User: The target is a 6-phosphogluconate dehydrogenase NADP-binding domain-containing protein from a Deltaproteobacteria bacterium.

Target sequence: MGEPVGIVGVGLLGSAVAGVLRDAGHPLVVHDVVAEKVSALAERGARAARSAAEVARNARVVFTVLPTLESVEDAIAGVDGVLAGATAQTVILPPCGWSRPRAPVAPPCSTLR

Starting nanobody, numbered sequentially: QVQLQESGGGLVQPGGSLRLSCAASGSISDIDLVGWYRQAPGKQREPVAISFDEFNNEYAEPVKGRFTISRDNAQNKVYLQMNSLKPEDTAVYYCWLIPAARRSRSWGQGTQVTVSS

Computed backbone of the complex, before any changes:
């Protein structure tokens, strides 16, 4: 079983990202401001987090998958954002990364359509 | 704390280009977050671009395809290439940095960009 992976934002693209990571064997820690979206993933075994900060406390690698730059900024640096739970080991990534992984997680966009 | 200083602003005609630079007083690591905000007269600050690392960037919708953020971690610099400039791009542009190990964002002092005929 791979290292836990965090996902902040589990709408259409975020749920697809979650599927790729789950299929690759990673436990998931997920958060979205829309509780219904989180519940759907929790029913499939994801850990529901109440904040982006909680995601960061429970996973080193955190994907932000959100529709606007404003929402990405808020999820990272806002109240209870990723930075509030992050450590020196935390890696924040977009889902569409073409760089080499800085953690044992392949870029999920490489397998998405 | 890391000090940030922008440069490269100025007056340019619509359709023109400018390249903003942001010099950091300390090292920029591969996983530090860097980005740009802007504030037009009488408006709230709004995000322009974020760089997650050397290869992974996101942009606000009004600037997609026209602006490119880049970073030179070896030189401790962040850039914003602004092409096809429009009057609505007139603003003070601020760079920022969030070190991976810290929980606070450092801001530059801003550089004025004015797009006018």
């Amino acid at each position: 079983m791979g290292e836990p992976v965090g996902i902040v934002g589990v709408g259409l693209l975020g749920s697809a990202v979650a599927g790729v990571l789950r299929d690759a064997g990673h436990p998931l820690v997920v958060h979205d401001v829309v509780a219904e979206k989180v519940s759907a993933l929790a029913e499939r075994g994801a850990r529901a987090a109440r904040s982006a900060a909680e995601v960061a406390r429970n996973a080193r690698v955190v994907f932000t998958v959100l529709p606007t730059l404003e929402s990405v900024e808020d999820a990272i640096a806002g109240v209870d954002g990723v930075l509030a739970g992050a450590t020196a080991q935390t890696v924040i990534l977009p889902p569409c990364g073409w760089s080499r992984p800085r953690a044992p997680v392949a870029p999920p966009c490489s397998t998405l359509r | 704390q890391v000090q940030l200083q922008e440069s490269g602003g100025g007056l340019v005609q619509p359709g023109g280009s400018l390249r903003l630079s942001c010099a950091a007083s300390g090292s920029i690591s591969d996983i530090d977050l860097v980005g740009w905000y802007r504030q037009a007269p009488g408006k709230q600050r709004e995000p322009v671009a974020i760089s997650f690392d050397e290869f992974n960037n996101e942009y606000a919708e009004p600037v997609k395809g026209r602006f490119t953020i880049s970073r030179d971690n070896a030189q401790n610099k962040v850039y914003l290439q602004m092409n096809s400039l429009k009057p609505e791009d007139t603003a003070v542009y601020y760079c920022w940095l969030i070190p991976a190990a810290r929980r606070s964002r450092s801001w530059g002092q801003g550089t004025q960009v004015t797009v006018s005929s």

Reply: Every structure and binding outcome here is a prediction from modelled target–binder complexes, not a measurement.

User: What happens on mutating the binder's isoleucine 98 to tryptophan?

Reply: Ile98, in CDR3, rests against target Leu83. The variant ranks far worse than the starting design. No reliable binding arrangement emerges, perhaps because the bulky indole cannot fit where isoleucine does.

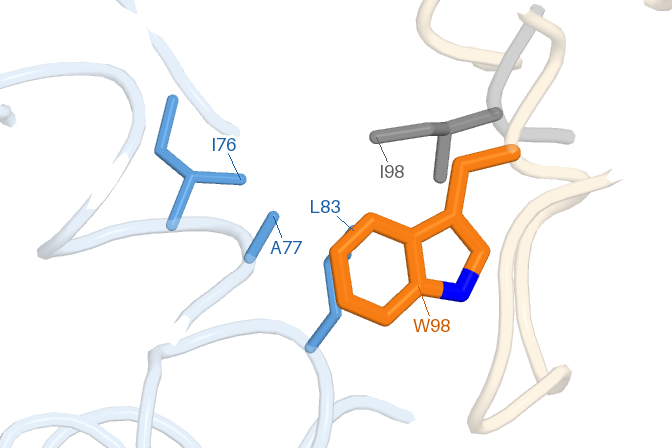
Isoleucine 98 to tryptophan near target Ile76, Ala77 and Leu83, with the old side chain gray, the new one orange and target residues blue. In every panel, a dashed line is a polar contact in that particular model; the text goes by what most predictions agree on, which may be fewer bonds.

User: How about aspartate 53 to tyrosine with asparagine 56 to glutamine?

Reply: In CDR2, Asp53 forms a salt bridge with target Arg102, while Asn56 touches target Pro94 and Gly97 and hydrogen-bonds to the Trp98 backbone. The calculation strongly disfavors the pair. It cannot place the binder with confidence; both polar interactions may be disrupted, but this variant cannot apportion the blame.

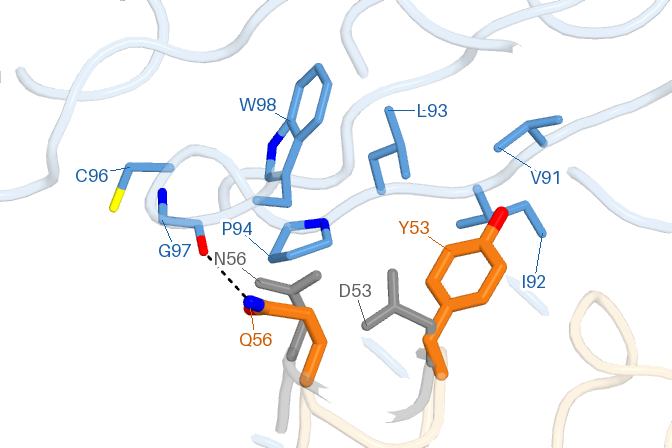
Aspartate 53 to tyrosine and asparagine 56 to glutamine, with target Ile92, Pro94, Gly97 and Trp98.

User: And arginine 103 to tyrosine?

Reply: Arg103 of CDR3 lies against target Leu83 and Ala84. This is a poorer predicted binder. Tyrosine keeps both contacts, reaches target Ala86 and hydrogen-bonds to the Ala84 backbone, so the contacts do not explain the decline.

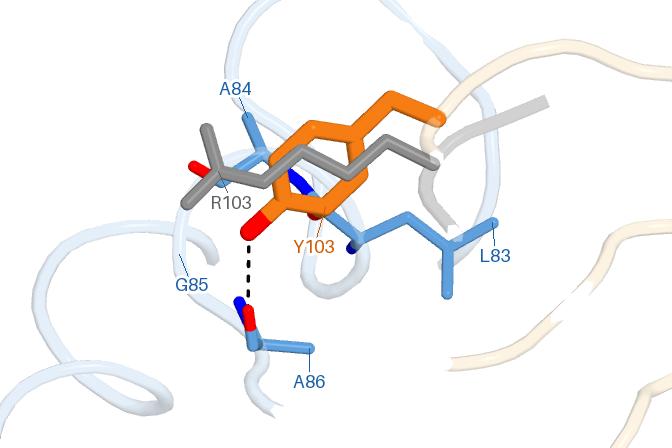
Arginine 103 to tyrosine, beside target Leu83, Ala84 and Ala86.

User: What does leucine 33 to valine do?

Reply: Leu33, in CDR1, meets Ile76 on a target helix. The modelled interaction gets weaker. Valine makes no lasting contact, probably being too short to reach, and binder Tyr37 also loses its packing against target Glu73.

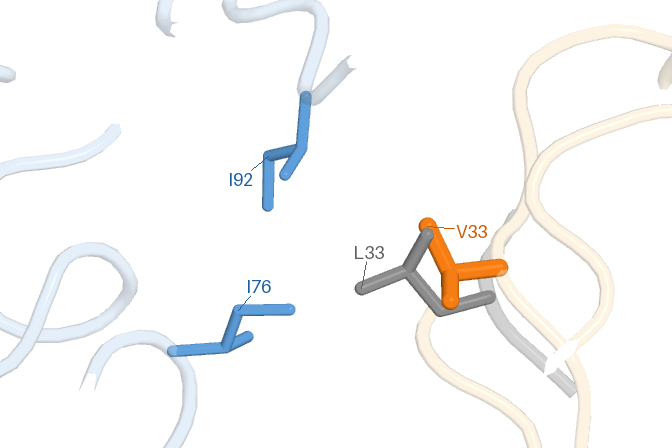
Leucine 33 to valine, with target Ile76 and Ile92.

User: What about aspartate 30 to serine?

Reply: Asp30, in CDR1, only grazes target Arg102. The variant ranks better and becomes the current lead. Serine grazes the same arginine, leaving no evident reason for the gain.

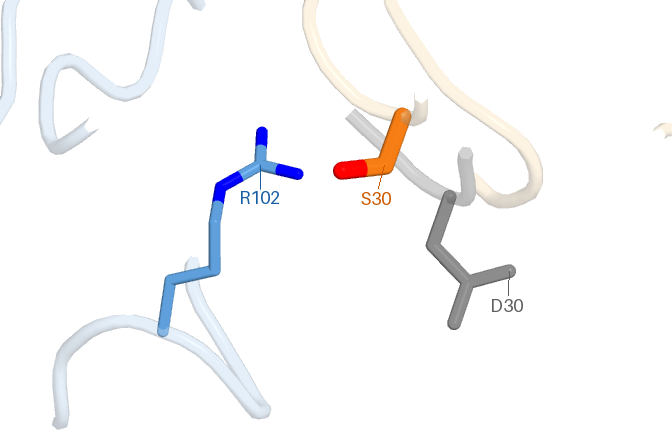
Aspartate 30 to serine, near target Arg102.

User: On that lead, how does leucine 33 to glutamate fare with phenylalanine 52 to tyrosine?

Reply: Leu33 touches target Ile76, and CDR2's Phe52 sits among target Val72, Ile76, Ile92, Leu93 and Pro94. The result is a far poorer predicted binder. No dependable complex forms in the model. Both mutations bring polar groups to a hydrophobic surface, where shedding their water is probably costly.

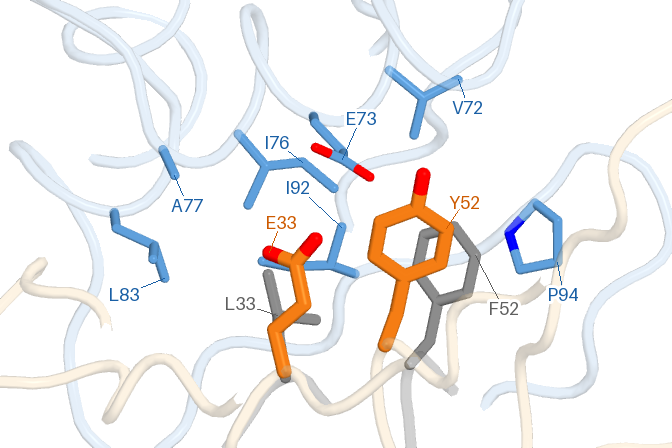
Leucine 33 to glutamate and phenylalanine 52 to tyrosine, overlaid on the earlier pose, with target Val72, Ile76, Ile92 and Pro94.

User: And glutamate 54 to lysine?

Reply: Glu54, in CDR2, has no persistent target contact. The variant ranks far worse. Lysine finds no partner either, and binder Asn56 loses touch with target Gly97. Reversing a charge in the neighborhood of target Arg102 may be unfavorable, though direct contacts do not establish this.

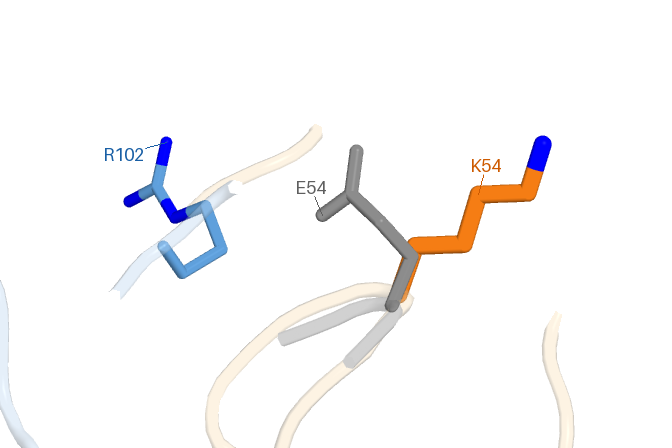
Glutamate 54 to lysine, with target Arg102.

User: What comes of phenylalanine 52 to isoleucine?

Reply: The binder's Phe52 spans the hydrophobic patch from target Val72 and Ile76 to Ile92, Leu93 and Pro94. The mutation is disfavored. Isoleucine retains only Ile76 and Ile92, and binder Asn56 loses its backbone hydrogen bond. New contacts, including a salt bridge from binder Asp53 to target Arg100, apparently cannot replace the ring's coverage.

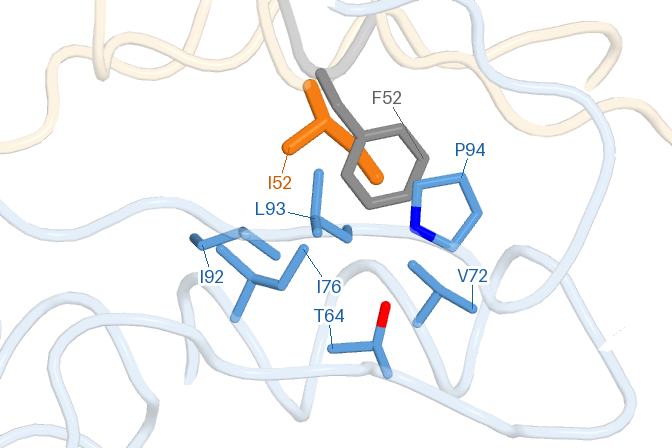
Phenylalanine 52 to isoleucine, among target Val72, Ile76, Ile92, Leu93 and Pro94.

User: How about alanine 100 to leucine?

Reply: Ala100, in CDR3, brushes target Leu83. The ranking is about the same, so the current lead keeps alanine. Leucine reaches target Thr90, and binder Arg103 hydrogen-bonds to the target's Ala86 backbone, without evident net benefit.

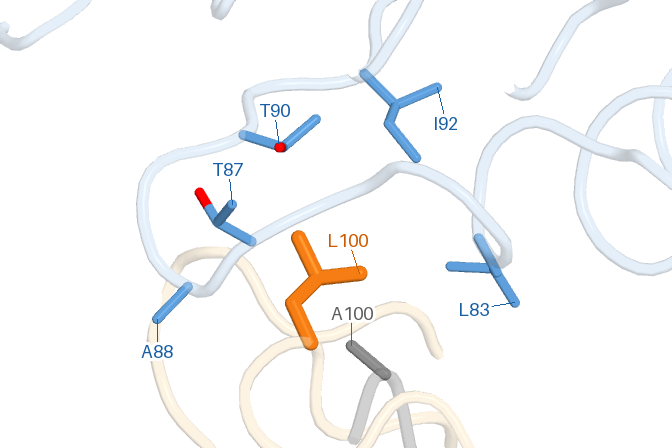
Alanine 100 to leucine, near target Leu83, Ala88 and Thr90.

User: What does asparagine 56 to glutamine do alone?

Reply: Binder Asn56 fits against target Pro94 and Gly97 and bonds to the Trp98 backbone. The modelled interaction gets much weaker. Glutamine touches target Pro94 and Cys96 but lacks the hydrogen bond, suggesting that the extra methylene carries its amide out of position.

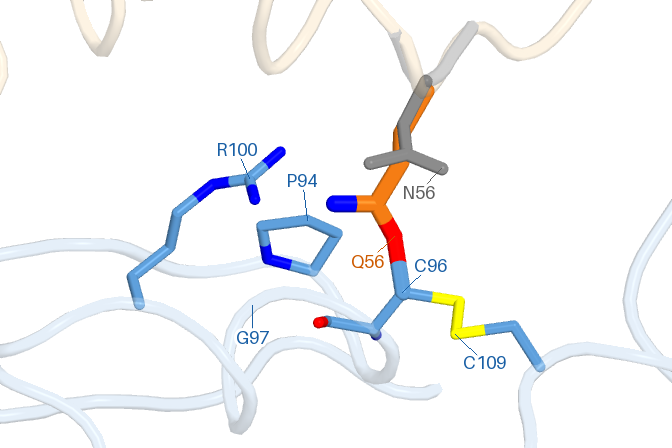
Asparagine 56 to glutamine, the old binder overlaid on the new pose, with target Pro94, Cys96 and Gly97.

User: And isoleucine 31 to asparagine?

Reply: In the current lead, CDR1's Ile31 leans on target Ala88. The calculation favors this variant, which becomes the current lead and retains Ser30. Asparagine hydrogen-bonds to the target's Ala88 backbone and to Arg102, so an amide probably suits these polar loop groups better than a hydrocarbon does. Binder Ala100 also gains contact with Ala88, while binder Phe52 loses target Val72.

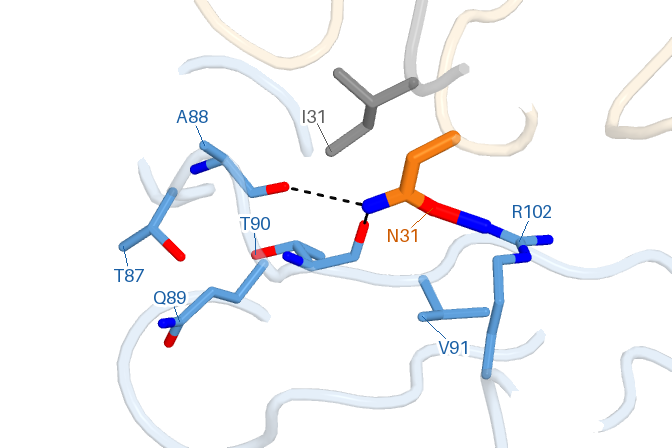
Isoleucine 31 to asparagine, with target Ala88, Thr90 and Arg102.

User: What about serine 30 to glycine plus phenylalanine 52 to lysine?

Reply: Binder Ser30 skims target Arg102, and Phe52 covers target Ile76, Ile92, Leu93 and Pro94. This combination ranks far worse. The model finds no convincing placement. Burying lysine's charge in the hydrophobic patch is a plausible cause, although glycine's effect is not separated.

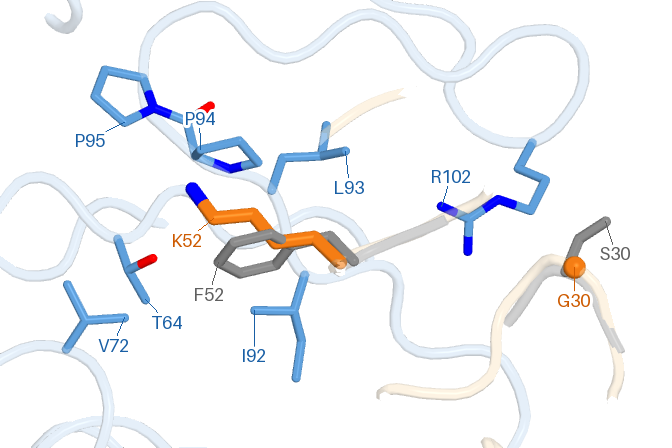
Serine 30 to glycine and phenylalanine 52 to lysine, overlaid on the earlier pose, with target Ile92, Pro94 and Arg102.

User: How does valine 34 to alanine fare with serine 104 to threonine?

Reply: Neither Val34 in CDR1 nor Ser104 in CDR3 consistently touches the target. The variant is a better predicted binder, and both mutations join the current lead. The new residues also lack steady contacts, though binder Ser30 now settles against target Arg102. An indirect adjustment of the loops is possible, and neither mutation can take the credit alone.

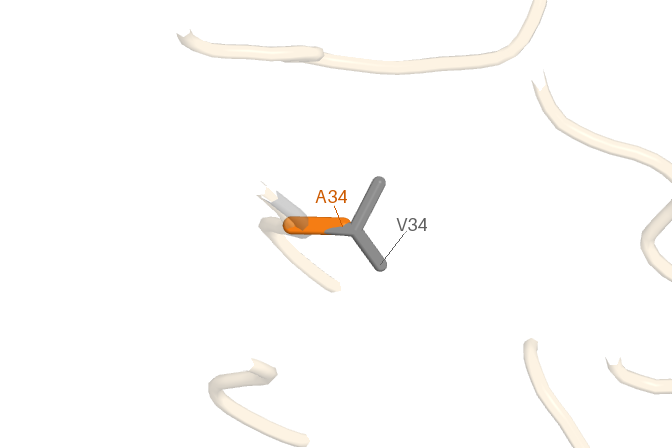
Valine 34 to alanine, with no target residue close enough to draw.

User: And aspartate 53 to glutamine?

Reply: Binder Asp53 pairs with the positive charge of target Arg102. The mutation is heavily disfavored. The binder shifts, glutamine bonds to the backbone of target Thr90 and Ile92, and binder Asn31 loses its hydrogen bonds. The salt bridge probably helps hold both CDR1 and CDR2 in position.

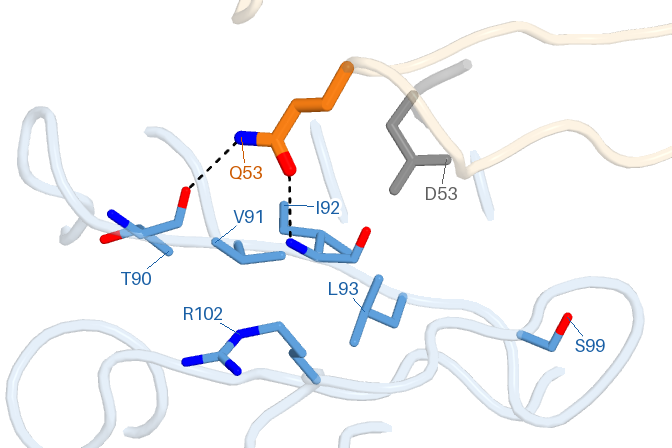
Aspartate 53 to glutamine, with target Thr90, Ile92 and Arg102.

User: What follows from serine 30 to glutamine with leucine 33 to isoleucine?

Reply: Binder Ser30 contacts target Arg102, while Leu33 now only brushes target Ile76, Leu83 and Ile92. The variant ranks worse. Gln30 keeps the Arg102 contact and adds a hydrogen bond through its own backbone, but Ile33 grazes only Ile92. Contacts elsewhere are both gained and lost. Branching near the backbone may suit position 33 poorly, as with valine, but that mutation is not isolated here.

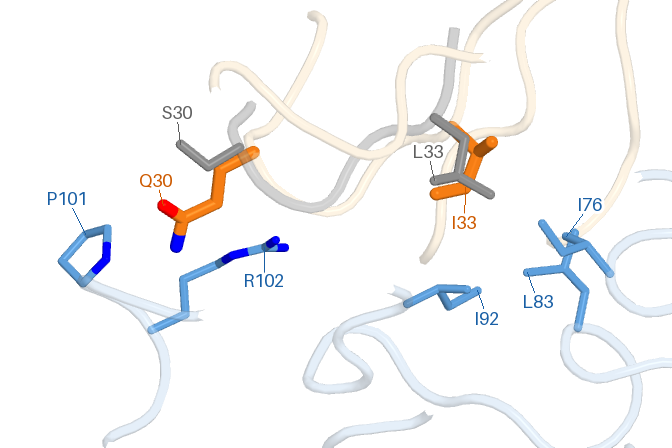
Serine 30 to glutamine and leucine 33 to isoleucine, with target Ile76, Leu83, Ile92 and Arg102.

User: What does alanine 100 to leucine do in the current lead?

Reply: Binder Ala100 now rests on target Ala88. Predicted binding is essentially unchanged, and alanine stays. Leucine lightly touches target Leu83 and the loop around Ala88. Binder Leu33 gains packing while Asn31 loses its bond to target Arg102, among other exchanges that may cancel out.

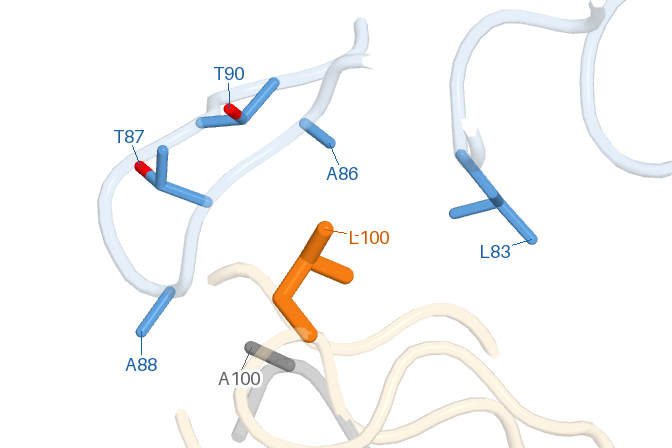
Alanine 100 to leucine, beside target Leu83, Ala86, Thr87, Ala88 and Thr90.

User: How about proline 99 to serine?

Reply: Pro99, in CDR3, makes no sustained target contact. The modelled interaction becomes far weaker. Serine just reaches target Leu83, and contacts rearrange elsewhere, with binder Pro47 and Ile50 both losing target Glu73. Proline's rigid ring may hold the loop in a useful shape.

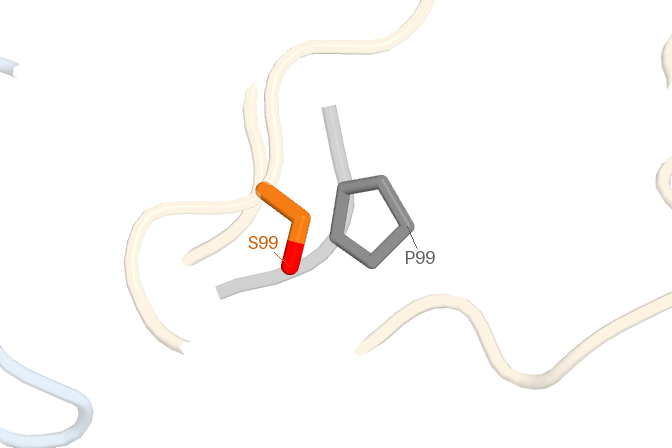
Proline 99 to serine, with no target residue near enough to show.

User: And aspartate 53 to glutamine together with arginine 105 to histidine?

Reply: Both form salt bridges, Asp53 with target Arg102 and CDR3's Arg105 with target Glu73. The pair ranks far worse. The binder adopts a different pose, with Gln53 on target Leu93 and His105 against target Leu13, Val65, Leu66 and Pro67. Removing both charge pairs probably costs the binder its orientation.

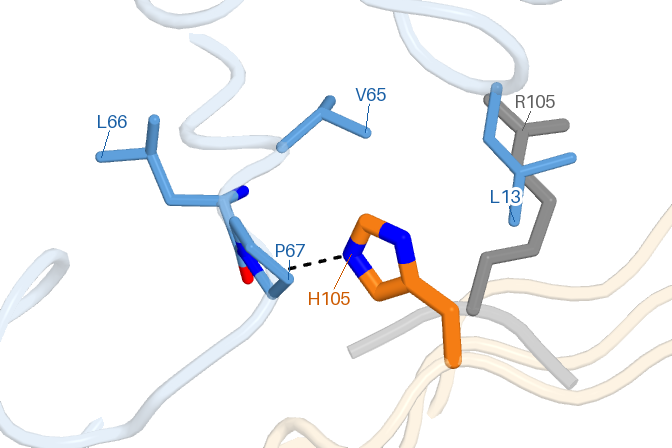
Arginine 105 to histidine, the old binder overlaid on the new pose, with target Leu13, Val65, Leu66 and Pro67.

User: What about arginine 105 to histidine by itself?

Reply: Binder Arg105 bridges to Glu73 on the target helix. This variant is a much poorer predicted binder. No trustworthy pose emerges, plausibly because histidine, shorter and mostly uncharged, cannot sustain the salt bridge.

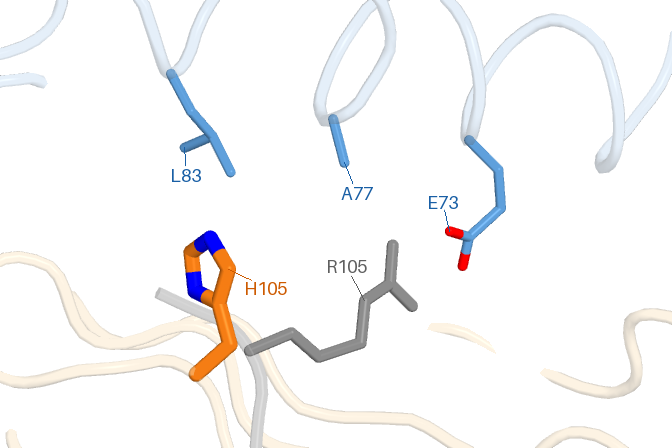
Arginine 105 to histidine, overlaid on the earlier pose, with target Glu73, Ala77 and Leu83.

User: Which design is best overall?

Reply: It carries aspartate 30 to serine, isoleucine 31 to asparagine, valine 34 to alanine and serine 104 to threonine, and it ranks far better than the start, with a confidently predicted interface.

Its sequence: QVQLQESGGGLVQPGGSLRLSCAASGSISSNDLAGWYRQAPGKQREPVAISFDEFNNEYAEPVKGRFTISRDNAQNKVYLQMNSLKPEDTAVYYCWLIPAARRTRSWGQGTQVTVSS

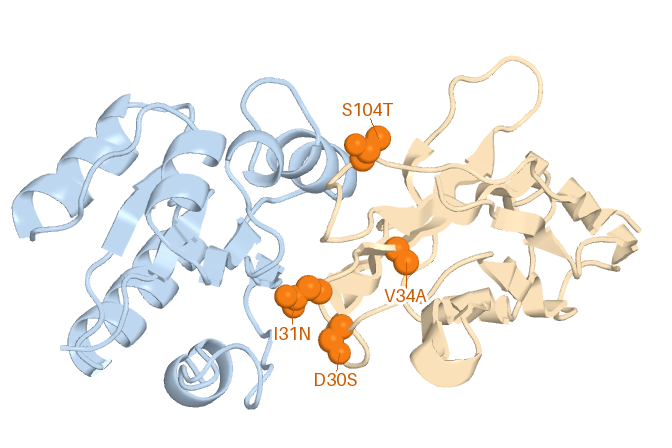
The whole final complex, target pale blue and binder pale orange, with side chains that differ from the start as orange spheres.

User: What does this target want from a binder?

Reply: The predictions favor a hydrophobic center held in place by specific polar partners. Phenylalanine at binder position 52 covers target Ile76, Ile92, Leu93 and Pro94, with leucine preferred at nearby position 33 and isoleucine at 98 against target Leu83. Aspartate at 53 and arginine at 105 complement target Arg102 and Glu73, respectively. Asparagines at 31 and 56 supply short amides that bond to the target's loop backbone.

The calculations also favor keeping the binder's Glu54, Pro99 and Arg103, along with Ser30 and the Ala34–Thr104 pair, although contacts explain these preferences poorly. Position 100 accepts alanine or leucine. The predictions argue against putting charge on the hydrophobic patch, removing either salt bridge, lengthening the amide at 56 or placing tryptophan at 98.